# A minibinder on the strands and loops of a DUF3104 protein

Let us begin with the surface our binder covers: a patch of beta strands, bordered by loops, on a DUF3104 domain-containing protein from an unclassified Synechococcus. Leucine and tryptophan side chains lie here among polar and charged ones.

The target sequence, possibly one domain of the protein, is: MHESRGKEMAIQPGSFVSLRSKPNGTYQVLNVDPASDHVWLRRWPLRRSSNPTFTAPLADLEHCEAA

The 94-residue minibinder starts as: SYKLEVKRVNDTELVKAIKDALKLKAQVNVVLLDAPADSDLKKYFGKEHGIIAVESVDGDKIKARNPASGKTFTLKKDDLKGGDFEVIIATKLQ

Co-folded model of the target and the binder:
């Protein structure tokens, strides 16, 4: 179900990632759409008020470590 | 394309929330937000804020898989006690 790049292990629900296009943020993968090259993310760490979900292309993801 | 909904629930609400989502044929993941120190929940979720993928529900039992480990397991009502969760509901729009 999940696609992986050669240098990155699996990107799957629970993975922590950064965006190559905007590298200063950390996000958690909430869902991987098996029919597309996009994943659902949410900001990490969670804010008290609002933590909107959004999609990003799998190609823009870089695995990172959670704090 | 998908629509994603996130719903925060406690231990007594989790099974119903999952059943409702599965009736809509959604893909359902669950995030562990918090658990008692003596709970077995961290074993299943891997860690606080870990995520499991729900496969099915039968009665009050949840069959799920942890994508990080690949392991499948069944959560019983007693396993959930004291947990704080988010249900991640992914629904196809077409």
């Amino acid at each position: 179900m999940h696609e992986s790049r050669g240098k990155e292990m699996a990107i799957q629900p629970g993975s922590f990632v950064s965006l190559r296009s905007k590298p200063n943020g950390t996000y958690q993968v909430l869902n991987v759409d098996p029919a597309s090259d996009h994943v659902w993310l949410r900001r990490w760490p969670l804010r008290r008020s609002s933590n909107p979900t959004f999609t990003a292309p799998l190609a823009d993801l870089e695995h990172c470590e959670a704090a | 394309s998908y629509k994603l909904e996130v719903k925060r629930v406690n231990d007594t609400e989790l099974v119903k929330a999952i059943k409702d989502a599965l009736k809509l044929k959604a893909q359902v993941n669950v995030v562990l937000l918090d658990a008692p120190a003596d709970s077995d929940l961290k074993k299943y979720f891997g860690k606080e804020h870990g995520i499991i993928a729900v496969e099915s529900v039968d009665g009050d039992k949840i069959k799920a898989r942890n994508p990080a480990s690949g392991k499948t397991f069944t959560l019983k009502k007693d396993d959930l006690k004291g947990g704080d969760f988010e249900v991640i509901i992914a629904t196809k729009l077409q």

On the target, the strands present Q28, L30, N31, W40 and R42, while the loops add Q12, P13, D33, P34 and W44. In each trial, a script makes one or more substitutions in the best design so far, which we call the reference. All structures and binding effects here come from computation, not measurement, and may be mistaken.

## The target's Q12 and P13

Trial 1 is P67L. This proline sits in a binder loop, resting against the target's Q12 and P13, with a backbone hydrogen bond to Q12. The variant is a poorer predicted binder. It has no reliable placement on the target, so we can only suspect that the rigid ring helps shape the loop.

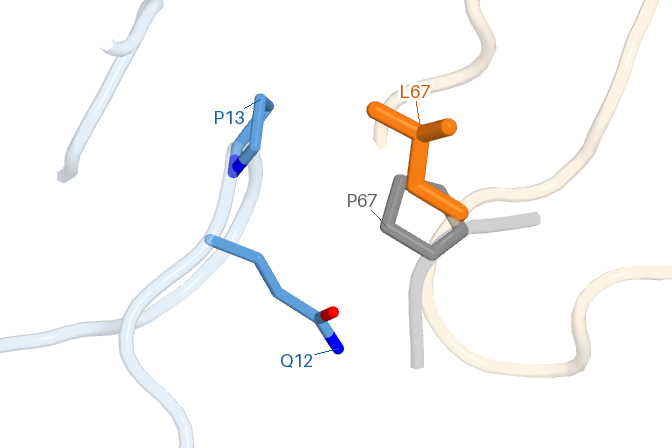
P67L beside target Q12 and P13, with the old side chain gray, the new one orange and target residues blue. Here and below, any dashes link polar atoms that lie close in one sampled model; the text counts only contacts that most of the models share.

## Opposite the target's R42

Trial 2, E86R, takes us to the binder's sixth strand, where the glutamate forms a salt bridge with the target's R42. We get a far poorer predicted binder, with no convincing bound arrangement. Two positive charges brought face to face probably repel.

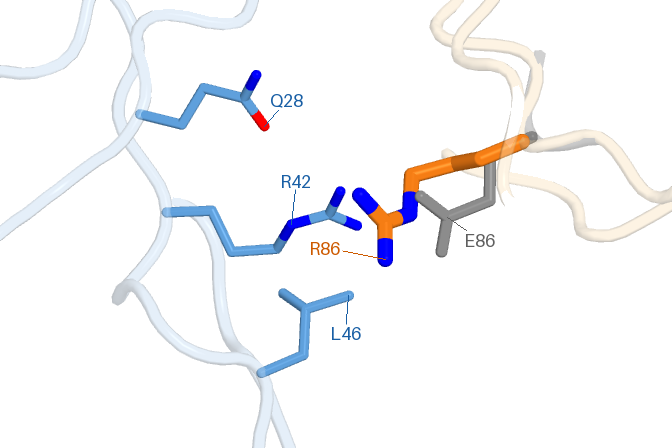
E86R laid onto the earlier design's pose, with target Q28, R42 and L46.

Trial 3 replaces the same bridging glutamate with a hydrophobic residue, E86L. This too is a far poorer predicted binder, and its position is uncertain. Leucine has no charge, so repulsion cannot be the whole story; the salt bridge itself seems to matter.

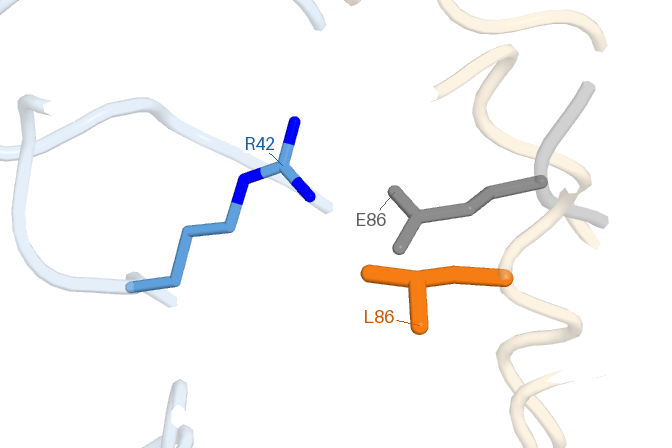
E86L opposite target R42.

Trial 4 combines Q27K/A68N/E86Q. Besides the glutamate paired with target R42, it changes the binder's Q27, on strand 2, which grazes target N31 and P34, and its loop residue A68, which grazes target Q12. Together they make a far poorer predicted binder. No dependable complex emerges, and this trial alone cannot divide the blame.

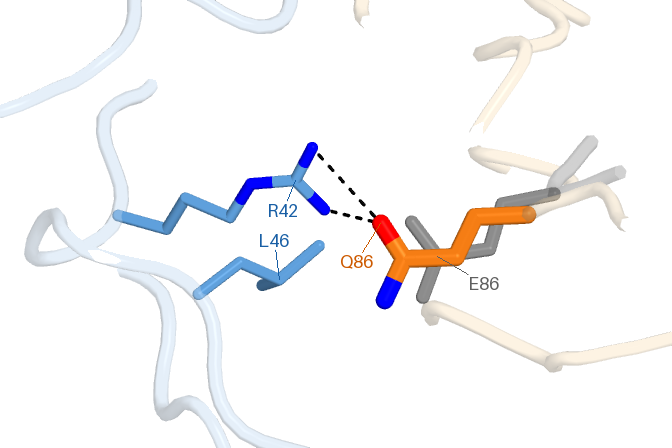
E86Q, from the combined substitutions, with target R42 and L46.

Trial 5 makes E86Q alone, turning the acid that faces target R42 into an amide. The result is a poorer predicted binder, again without a settled placement. Glutamine keeps the shape, which points to charge as the missing ingredient. The loss is smaller than in trial 4, suggesting that Q27K, A68N or both add harm there.

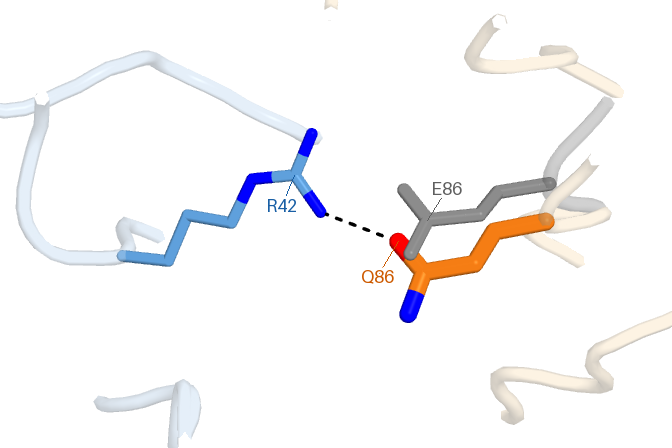
E86Q alone, facing target R42.

## Around the target's N31, D33 and W40

Trial 6, still on the starting design, is Y2N. The tyrosine, on the binder's first strand, lies against target D33 and W40. Out comes a far better predicted binder, and it becomes the reference. Asparagine trades that packing for a hydrogen bond to target D33, and a small donor may suit the acid better than a ring pressed against it.

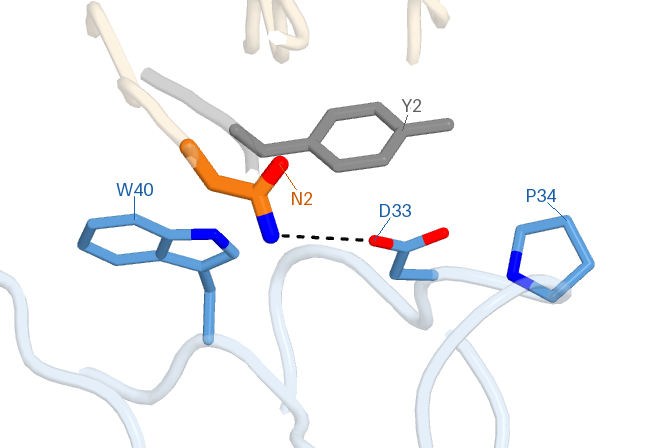
Y2N with target D33, P34 and W40.

Trial 7 brings Q27Y/A68E/A90G. In the reference, the binder's Q27 hydrogen bonds to the backbone of target V32, its A68 brushes target Q12, and its A90, on strand 6, brushes target N31. This combination is a far poorer predicted binder. The tyrosine leans on target P34, the glutamate skims target G14 and S15, and the glycine scarcely meets target N31. Elsewhere, binder K47 gains a hydrogen bond to the backbone of target G14. Losing the glutamine's bond or loosening a strand with glycine could be responsible, but neither is isolated.

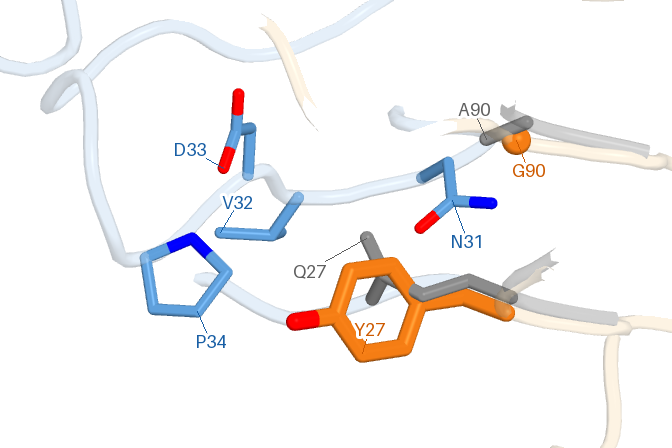
Q27Y/A90G with target N31, V32, D33 and P34.

Trial 8 brings N2Y/A68M/A90R, replacing the asparagine bonded to target D33 and the alanines that brush target Q12 and N31. We obtain a better predicted binder, and all three substitutions carry forward. The arginine hydrogen bonds to target N31 and the backbone of V32, and lies along N31, P34 and W40. The restored tyrosine now meets target P34, A35 and W40, the methionine only skims target Q12 through S15, and binder N29 loses its contact with target P13. The arginine is the tempting explanation, given how tyrosine compares with asparagine in trial 6, but no variant tests it alone.

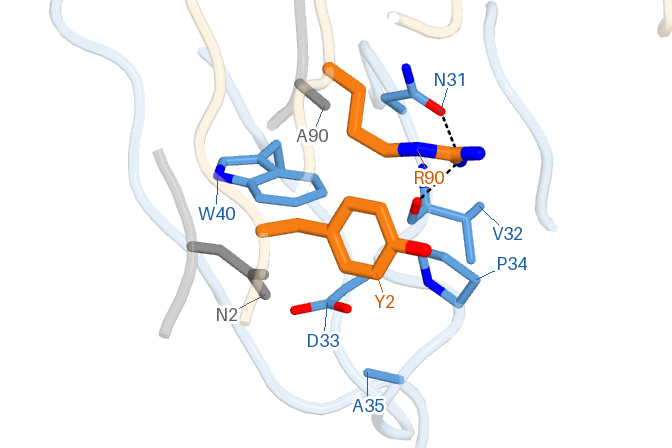
N2Y/A90R with target N31 through A35 and W40.

## Across the target's strands

Trial 9 repeats E86L on the new reference, where the glutamate still pairs with target R42. Once more the design is a far poorer predicted binder that cannot be placed with confidence. The added contacts elsewhere apparently do not make up for the salt bridge.

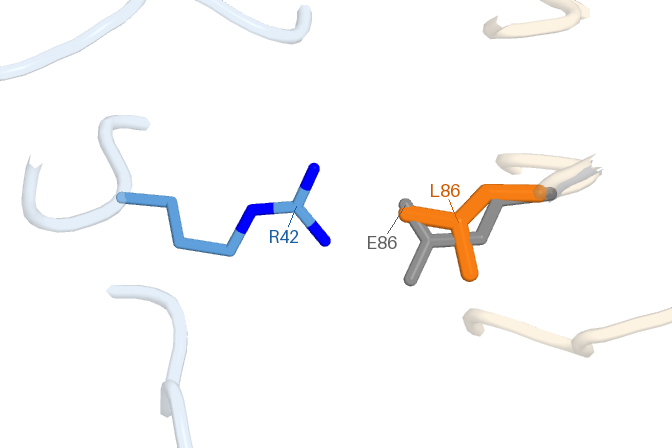
E86L laid onto the earlier design's pose, beside target R42.

Trial 10 is L4M, on the binder's first strand, where leucine nestles among target L30, N31, W40 and T53. Methionine gives a far poorer predicted binder. Of those partners it keeps only W40, so a flexible, unbranched chain seems to fill this space less well.

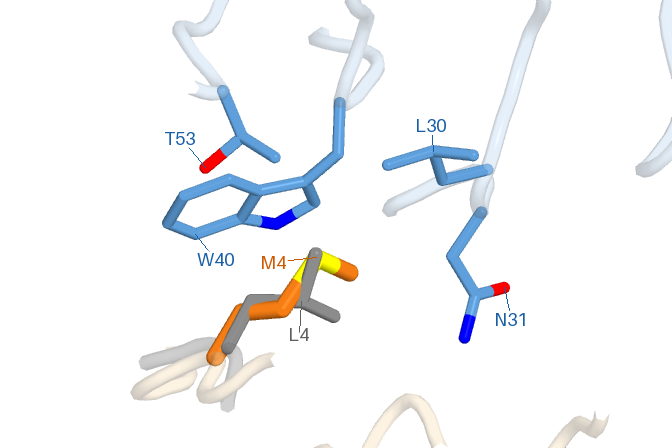
L4M among target L30, N31, W40 and T53.

Trial 11 is H49S/D60N/E86T. The histidine, on binder strand 3, makes a backbone hydrogen bond to target Q28 and rests on target W44. The aspartate, in a loop, has no lasting target contact, and the glutamate pairs with target R42. What results is a far poorer predicted binder with no trustworthy pose. Removing the salt bridge probably contributes, though we cannot separate the three effects.

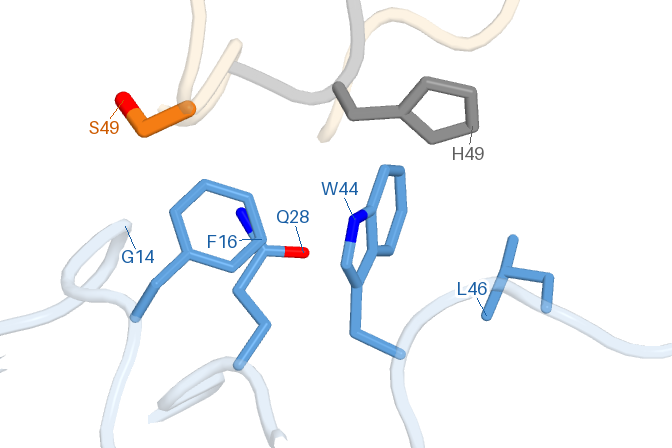
H49S laid onto the earlier design's pose, with target G14, F16, Q28, W44 and L46.

Trial 12, N29H, changes an asparagine on binder strand 2 that hydrogen bonds to the backbone of target L30. This is a far poorer predicted binder. Histidine loses that bond and touches target P13 instead. Binder L4 parts from target N31 and T53, and binder I88 from target L30, while binder Y2 and M68 pick up target D33 and G14, respectively. The bulkier ring may shift how the whole binder sits.

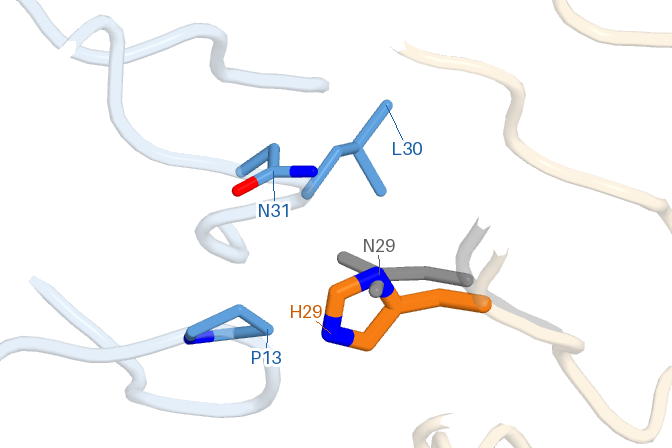
N29H with target P13, L30 and N31.

## The binder's loops

Trial 13 is P67R, at the proline that lies against target Q12 and P13 and bonds to Q12 through the backbone. Arginine here yields a poorer predicted binder. Both interactions with target Q12 survive, but the contact with P13 goes. Taken with the leucine variant, this suggests that proline offers a fit or stiffness that neither replacement supplies.

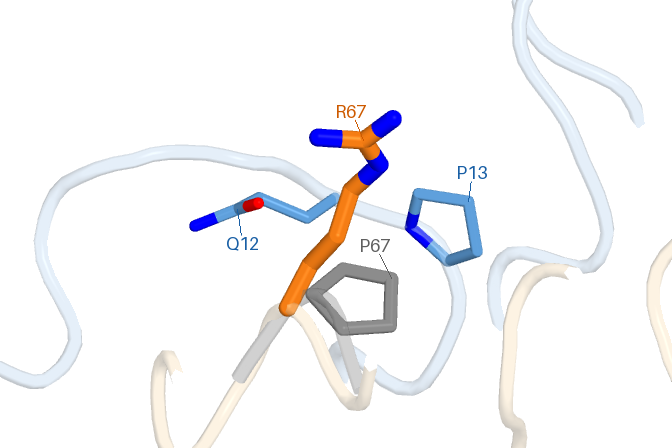
P67R beside target Q12 and P13.

Trial 14 is K47R, at a loop lysine that only just reaches target F16 and A67. The design is a better predicted binder and takes over as the reference. Arginine settles against target F16 and hydrogen bonds to the backbone of target A67. The charge is unchanged, so the likely advantage is the flat guanidinium group, which can lie on a ring while donating hydrogen bonds.

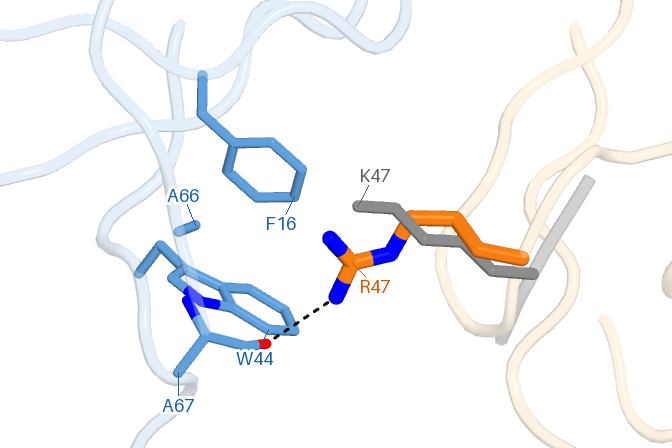
K47R with target F16, W44, A66 and A67.

## Along the target's Q28 to N31

Trial 15 makes H49L, where the histidine rests on target W44 and has its backbone bond to target Q28. We are left with a far poorer predicted binder. Yet leucine keeps both interactions and adds target L46, so the contacts do not explain the result.

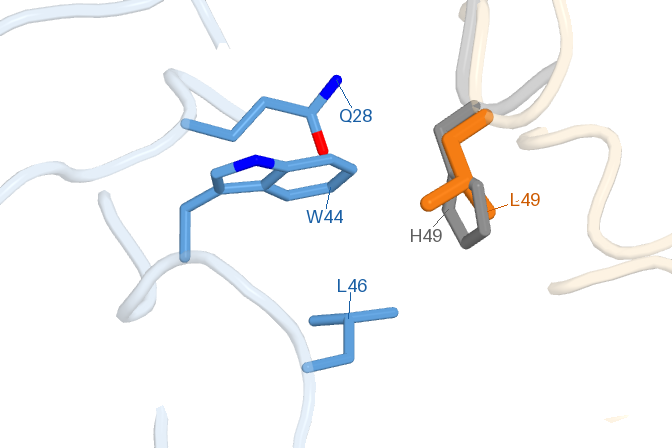
H49L with target Q28, W44 and L46.

Trial 16, L4E, puts an acid in place of the leucine among target L30, N31, W40 and T53. It is a far poorer predicted binder, with no clear seat on the target. Burying a charge beside leucine and tryptophan is probably costly.

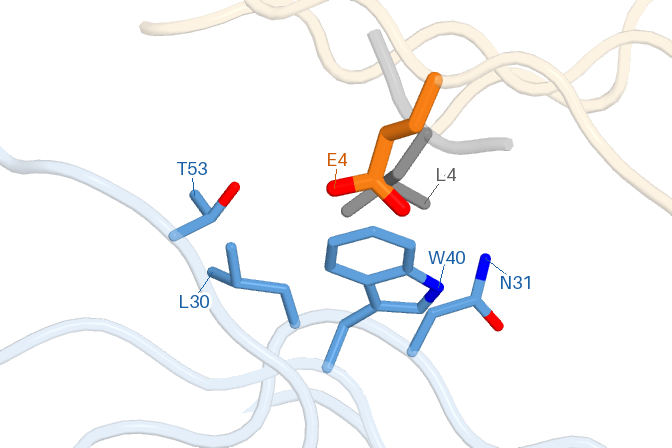
L4E among target L30, N31, W40 and T53.

Trial 17, L4F, swaps that same leucine, with those same neighbours, for an aromatic residue. Again we have a far poorer predicted binder. The ring touches target N31, D33 and W40 but leaves L30 and T53. As with methionine, hydrophobic character appears insufficient without leucine's shape.

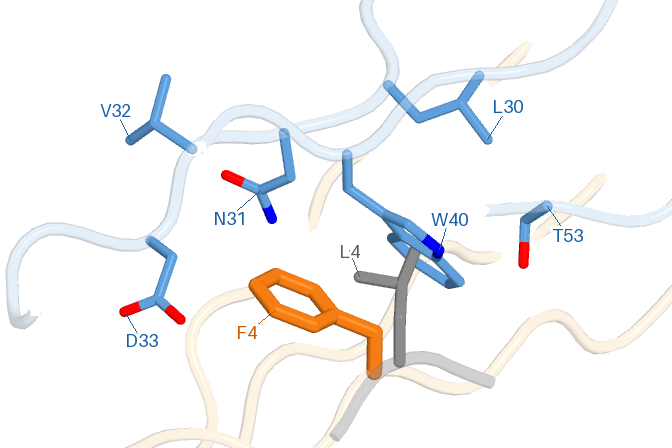
L4F with target L30 through D33, W40 and T53.

Trial 18 is N29R, at the asparagine bonded to the backbone of target L30. The substitution produces a far poorer predicted binder, whose placement is unresolved. Like histidine, arginine may be too large to make that close approach to the backbone.

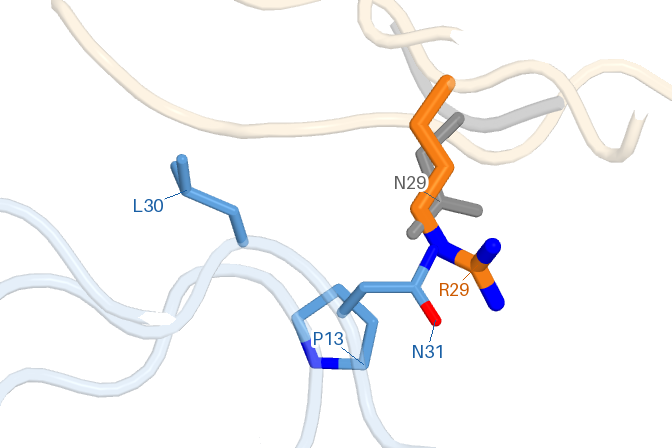
N29R with target P13, L30 and N31.

## The interface as a whole

The best design is the one from trial 14, a far better predicted binder than the start, with a confidently modelled interface. It carries K47R/A68M/A90R, position 2 having returned to tyrosine.

Its sequence is: SYKLEVKRVNDTELVKAIKDALKLKAQVNVVLLDAPADSDLKKYFGREHGIIAVESVDGDKIKARNPMSGKTFTLKKDDLKGGDFEVIIRTKLQ

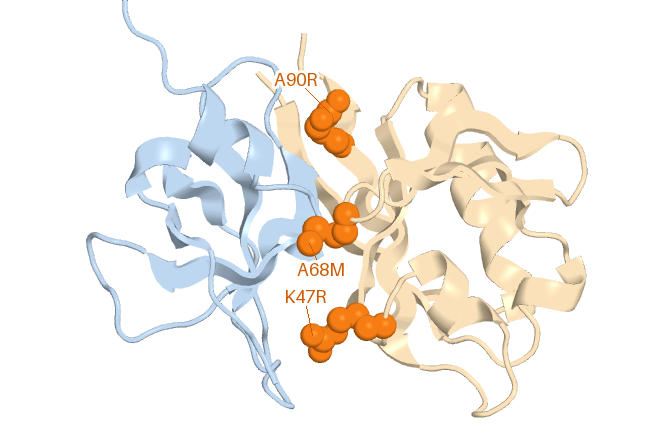
The final complex, with the target pale blue, the binder pale orange and side chains that differ from the start as orange spheres.

So what does this target want? At the centre, the predictions favor leucine at binder position 4, fitted among target L30, N31, W40 and T53. Binder I51 and I88 also cover target L30, although no trial varies them. Around these, the favored choices are glutamate at 86 to pair with target R42, a compact asparagine at 29 to bond to the backbone of target L30, and histidine at 49 against target W44.

Toward the edges, the predictions favor proline at binder position 67 beside target Q12 and P13, and arginine at 47 on target F16. Arginine at 90 reaches target N31, V32, P34 and W40, but its support comes only in company with binder Y2 and M68. With alanines at 68 and 90, asparagine is preferred to tyrosine at position 2.

The changes to avoid, on these predictions, are removing or reversing the charge at binder position 86, enlarging 29, putting a charge at 4 and giving up the proline at 67. Nor should we assume that any hydrophobic side chain will do: methionine or phenylalanine at 4 and leucine at 49 all touch the target, and all make far poorer predicted binders.